Single mutations in a minibinder against a DUF488 protein

The target was a bacterial DUF488 domain-containing protein with the sequence: MLKLKRVYDGVSQQDGKRILVDGVWPRGIKKEDLEHDEWYKDIAPSADLRKWFDHDADKWEEFKKKYKKELKNQKELVDKIKEDADGHNVTLLYAAKETEHNQAVVIKEYIDGK

The starting minibinder had the sequence: MSEEERRELLRRIKRETLRLLVRYIEENGSISESEFEDFLEVAQDIFFENGFFDEGNEFLDELEEIAEEEGLFQ

All structures and binding outcomes described here came from computational prediction, not measurement.

The first mutant of the binder, Glu37Tyr, was predicted to diminish binding and was set aside. Glu37, in helix 2, had only grazed target His55, and the mutant could not be placed reliably on the target, so the contacts did not explain the loss.

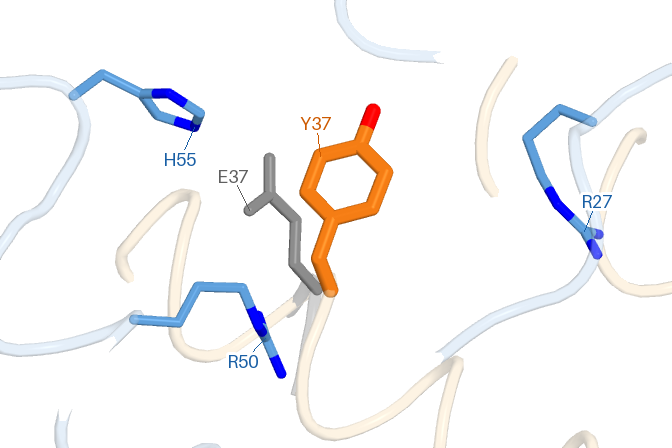
Glu37Tyr, with the old side chain in gray, the new one in orange and target Arg27, Arg50 and His55 in blue. Dashes in these pictures mark polar contacts in a single prediction; the text counts only contacts that most of the models share.

Gln44Met, also in helix 2, greatly diminished predicted binding. The glutamine had rested against target Val24 and Trp25 and hydrogen-bonded to the Trp25 backbone. The mutant gave no dependable model of the complex, plausibly because methionine lacks the amide that made this bond.

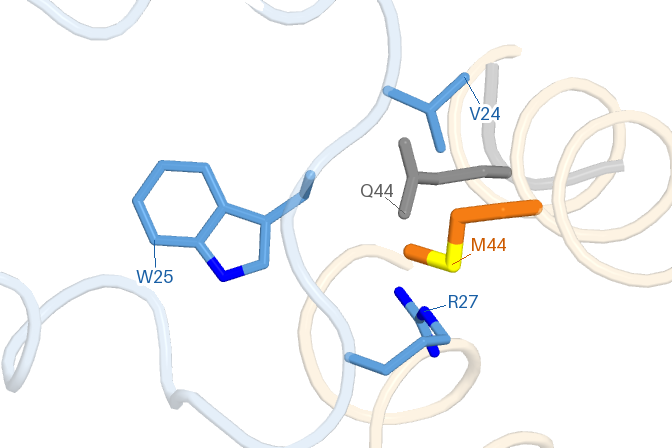
Gln44Met with target Val24, Trp25 and Arg27.

Asp45Ser left predicted binding about the same and was not kept. A salt bridge from helix 2 to target Lys41 dwindled to a marginal contact, and binder Phe48 came away from target Trp25. New packing elsewhere, including binder Ser34 against target Lys51 and binder Asn57 against Trp25, may have compensated.

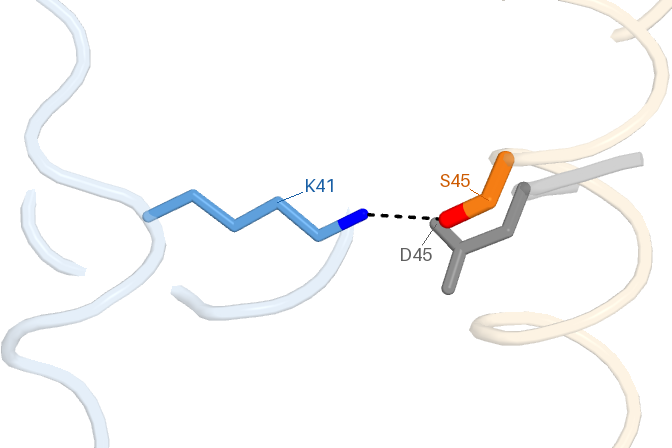
Asp45Ser with target Lys41.

Glu65Asp, in helix 3, was predicted to boost binding, and this mutant replaced the starting design as the parent. The glutamate had made no lasting contact, whereas the aspartate formed a salt bridge with Arg27 in a target loop. Being one methylene shorter, it may have held its carboxylate in a better position for the arginine. Binder Ser34 and Glu35 also gained packing against target Lys51.

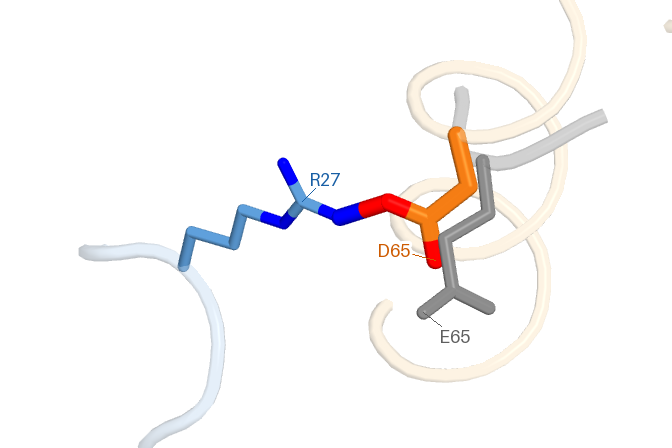
Glu65Asp with target Arg27.

Asn57Ser boosted predicted binding further and was carried forward. Both side chains only brushed target Trp25 from helix 3, so the local contacts offered no explanation. Nearby, binder Asp61 gained a backbone hydrogen bond to target Arg27, while binder Glu64 lost its packing against that arginine and binder Glu68 its salt bridge to it. The smaller serine may have let the helix settle differently against the loop.

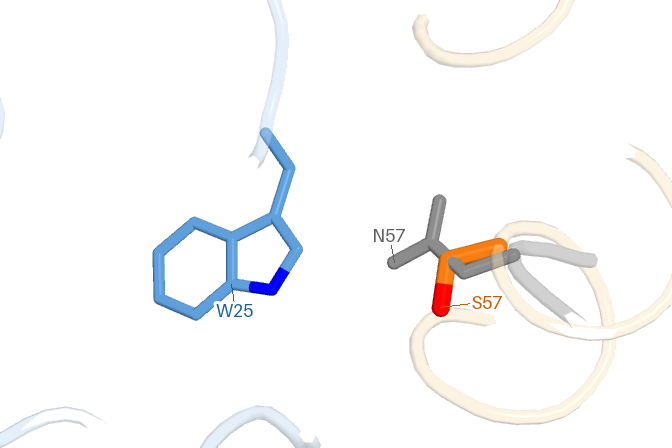
Asn57Ser with target Trp25.

In this new parent, Gln44Leu was predicted to diminish binding sharply, and no reliable bound arrangement emerged. Leucine could in principle pack against target Val24 and Trp25, but like methionine it could not replace the glutamine's hydrogen bond to the backbone.

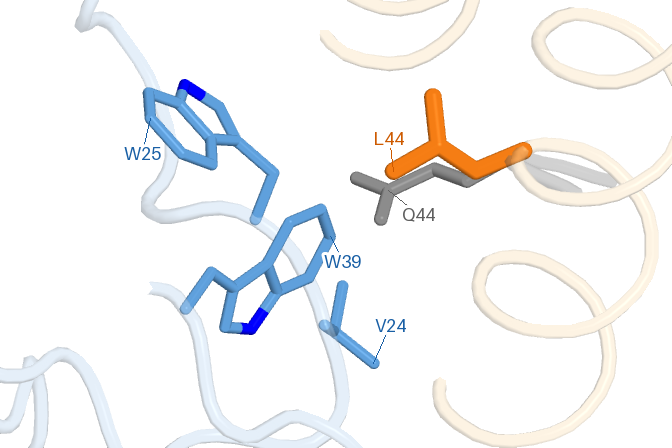
Gln44Leu with target Val24, Trp25 and Trp39.

The charge reversal Glu41Lys, in helix 2, was predicted to boost binding and became part of the parent. The glutamate had packed against target Val24 and formed salt bridges with target Lys41 and Arg50, whereas the lysine merely skimmed target Gly23 and Val24. Binder Ser34 also lost its hold on target Asp54. Against these losses, binder Glu37 gained packing on Arg50. The arginine may have been better paired with Glu37, although the contacts did not fully account for the gain.

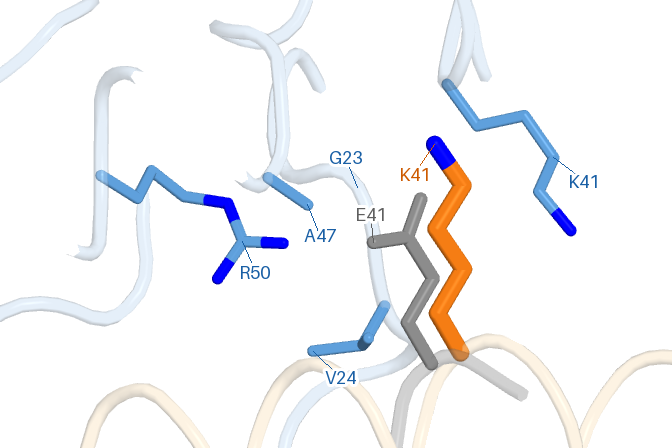
Binder Glu41Lys with target Gly23, Val24, Lys41, Ala47 and Arg50.

With Leu40Val, predicted binding was essentially unchanged, and the parent kept its leucine. The valine sat against target Val24, which the leucine had scarcely reached, but this closer contact from helix 2 brought no evident benefit.

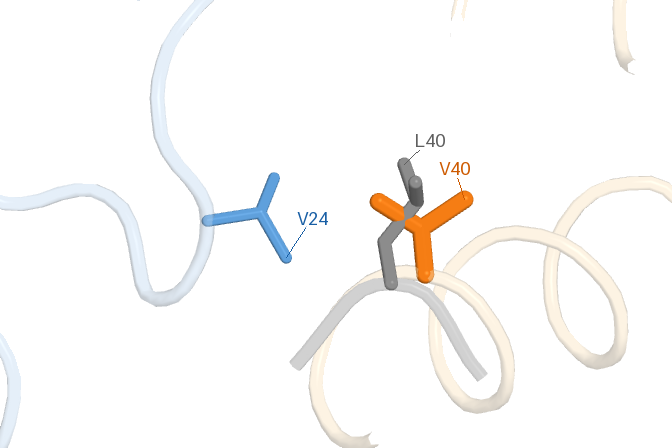
Leu40Val with target Val24.

Phe53Met diminished predicted binding. In the parent, this helix 3 ring lay against target Trp25, Lys31 and Trp39. Methionine kept the contacts with Trp25 and Lys31 but lost Trp39, suggesting that a broad aromatic ring spanned the tryptophans better than a narrow, flexible chain.

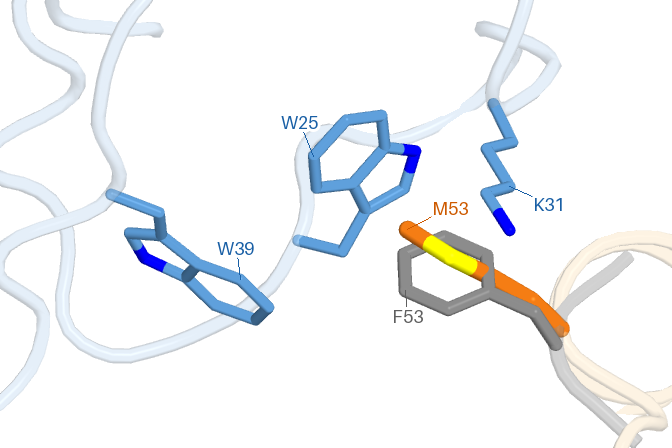
Phe53Met with target Trp25, Lys31 and Trp39.

Glu62Leu had no appreciable effect on predicted binding and was not retained. Neither side chain at this helix 3 position engaged the target consistently, which probably explained why the charge could be spared.

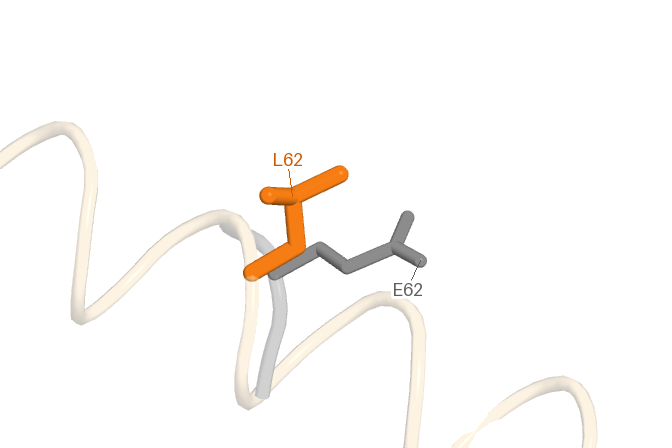
Glu62Leu, with no target residue near enough to be drawn.

Predicted binding likewise held level with Ile46Val, which was not adopted. The mutation shortened a hydrophobic side chain in helix 2 that made no persistent target contact before or after.

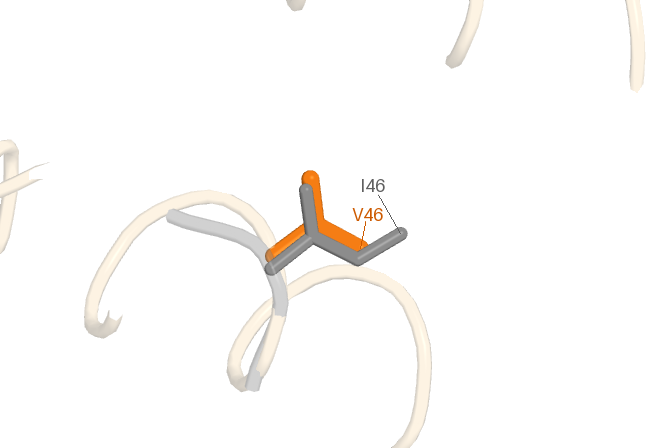
Ile46Val, with no target residue close enough to show.

Glu33His was predicted to leave binding much as it was, so the parent stood. Neither residue at this helix 2 position held on to the target. The neighbouring binder Ser34 regained its hydrogen bond to target Asp54, apparently to little effect.

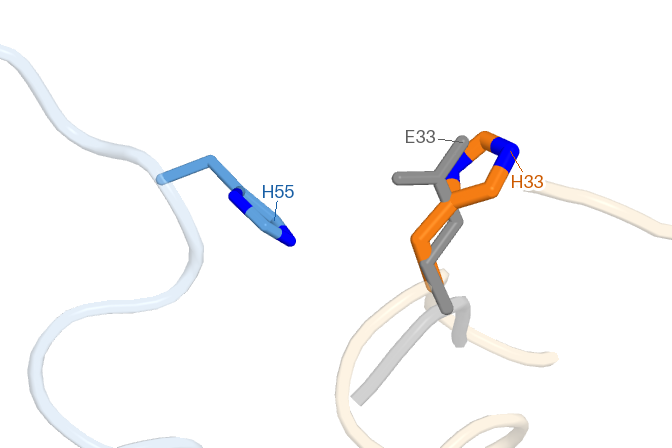
Glu33His with target His55.

Gln44Ile severely diminished predicted binding. The branched side chain, like methionine and leucine before it, yielded no trustworthy complex. That hydrophobic residues of such different shapes fared alike pointed to the glutamine's hydrogen bond with the target Trp25 backbone as the missing feature.

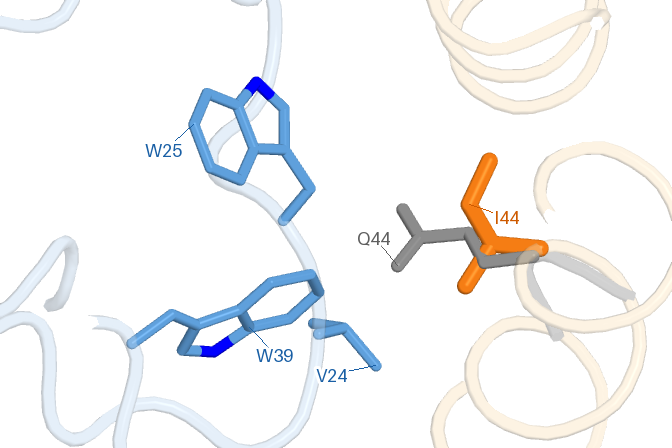
Gln44Ile with target Val24, Trp25 and Trp39.

The binder mutation Lys41Gln was predicted to diminish binding greatly. Yet the glutamine made closer contacts than the lysine, packing against target Gly23 and Val24 and hydrogen-bonding to the Gly23 backbone and to target Arg50. Binder Ser34 also engaged target Asp54. The cost may have lain with binder Glu37, which gained a hydrogen bond to target His55 but gave up its packing on Val24 and Arg50 and its salt bridge to the latter.

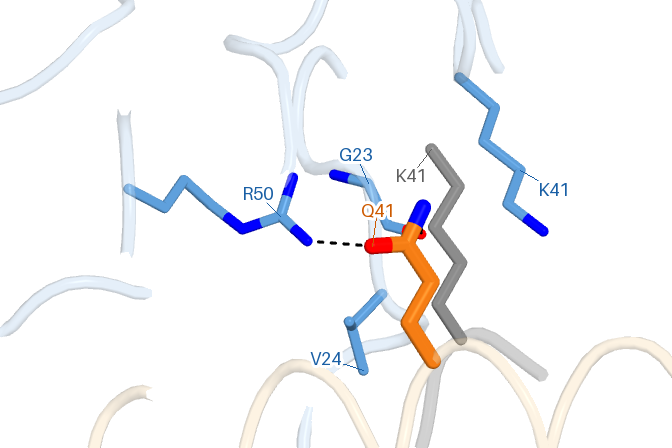
Binder Lys41Gln with target Gly23, Val24, Lys41 and Arg50.

Ser57Asp also strongly diminished predicted binding. The serine had lightly touched target Trp25, Pro26 and Ile29, and the mutant could not be positioned with confidence. A carboxylate is costly to strip of water, so this largely nonpolar stretch probably suited it less well than neutral serine or asparagine.

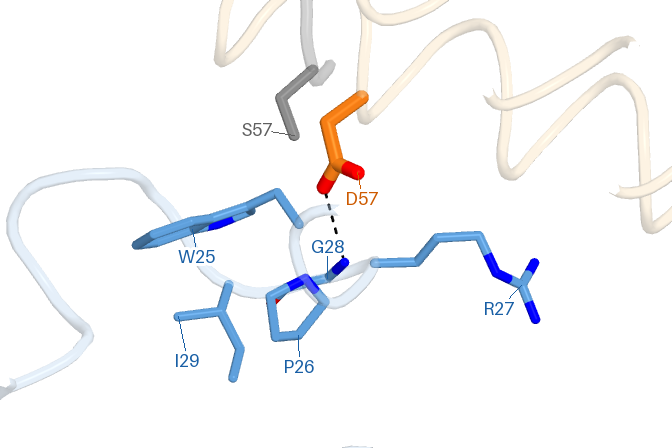
Ser57Asp with target Trp25, Pro26, Arg27, Gly28 and Ile29.

Predicted binding was much diminished by Asp61Thr. From helix 3, the aspartate had held target Arg27 through packing, a salt bridge and a backbone hydrogen bond, and had also bonded to the backbone of target Gly28. Threonine, uncharged and branched, made only glancing contact with either, which likely accounted for the drop.

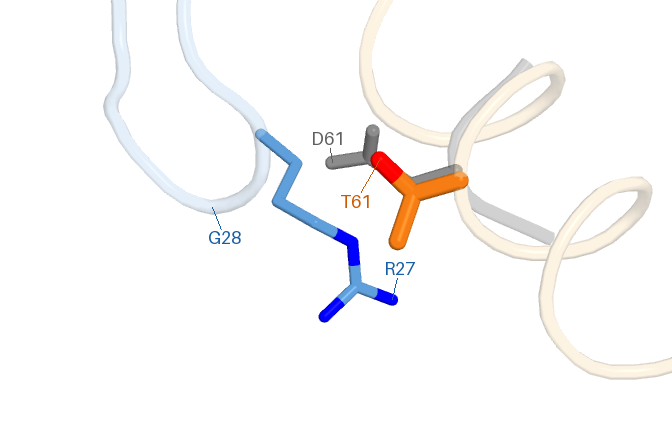
Asp61Thr with target Arg27 and Gly28.

Glu37Gln was predicted to diminish binding substantially. Although peripheral in the starting design, Glu37 now lay against target Val24 and Arg50 and formed a salt bridge with the arginine. Glutamine, similar in size but neutral, hardly reached Arg50, implying that charge held this contact together.

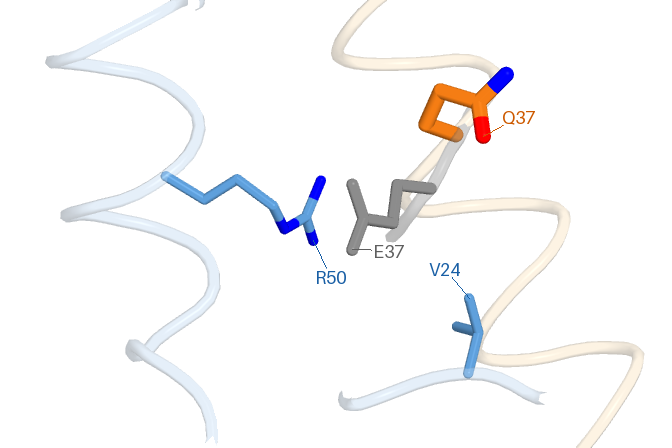
Glu37Gln with target Val24 and Arg50.

Glu58Ile, in helix 3, steeply diminished predicted binding. No credible complex was obtained, and the glutamate's faint contact with target Lys30 did not explain so large an effect. Longer-range attraction to the basic loop may have been lost.

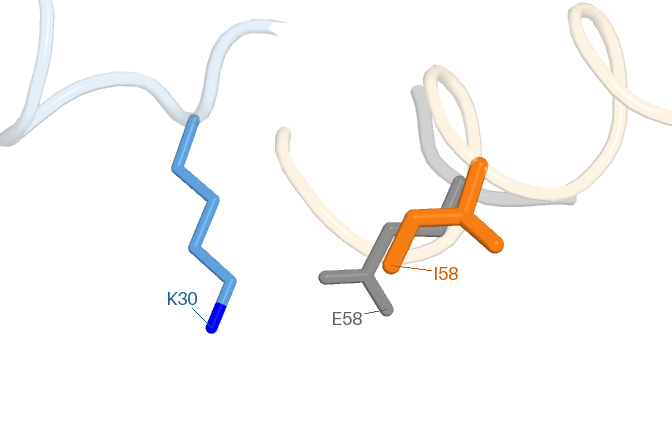
Glu58Ile with target Lys30.

Asp61Asn was predicted to diminish binding by a wide margin. Asparagine still lay against target Arg27 but lost the salt bridge and the hydrogen bonds to Arg27 and Gly28. Helix 2 contacts shifted too, as binder Glu33 paired with target Lys51 and binder Glu37 lost its packing on target Val24 and Arg50. Together with the threonine mutant, this suggested that position 61 needed the carboxylate itself.

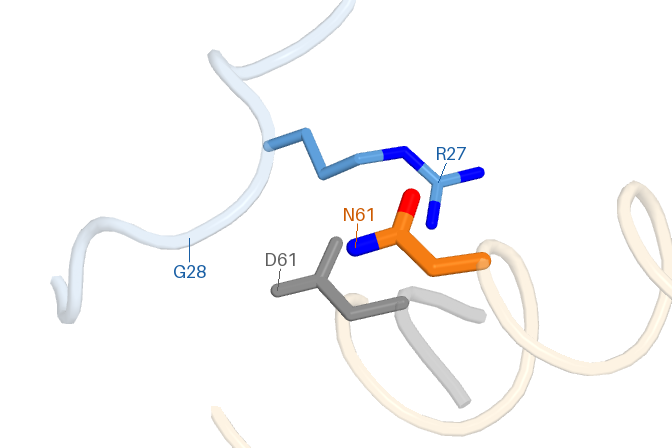
Asp61Asn with target Arg27 and Gly28.

The best design overall was Glu41Lys/Asn57Ser/Glu65Asp, which had a confidently modelled interface and was predicted to bind far better than the starting design. Its sequence was: MSEEERRELLRRIKRETLRLLVRYIEENGSISESEFEDFLKVAQDIFFENGFFDEGSEFLDELEDIAEEEGLFQ

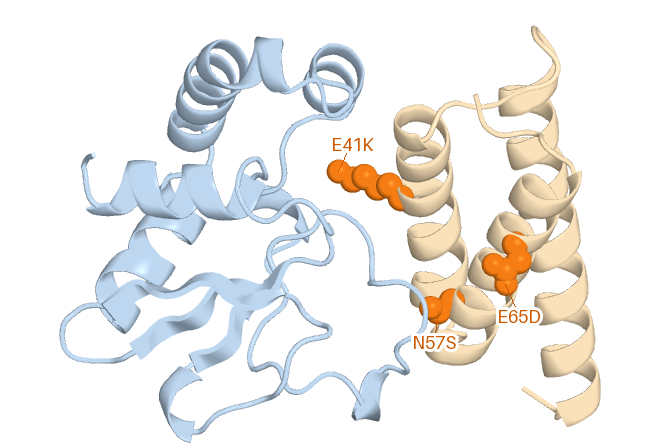
The final complex, with the target in pale blue, the binder in pale orange and the side chains that differ from the start as orange spheres.

Taken together, the predictions favored a binder that met the target's basic residues with acids and its exposed loop backbone with hydrogen bonds. The interface appeared to rest on a glutamine at binder position 44 for the target Trp25 backbone, an aspartate at 61 for target Arg27 and Gly28, and a glutamate at 37 for target Arg50. Aspartate was preferred to glutamate at 65, also facing Arg27, and phenylalanine to methionine at 53, against target Trp25 and Trp39. Binder Asp38, Phe48 and Asp54 made contacts as well, but were never varied.

At the more lightly engaged binder positions, the predictions favored lysine at 41, a small neutral serine at 57 and the original glutamate at 58, and were indifferent to the mutations tried at 33, 40, 45, 46 and 62. They argued against hydrophobic replacements at 44 and 58, neutral ones at 37 and 61, a negative charge at 57, and contacts gained at 41 at the expense of the pairing between binder Glu37 and target Arg50.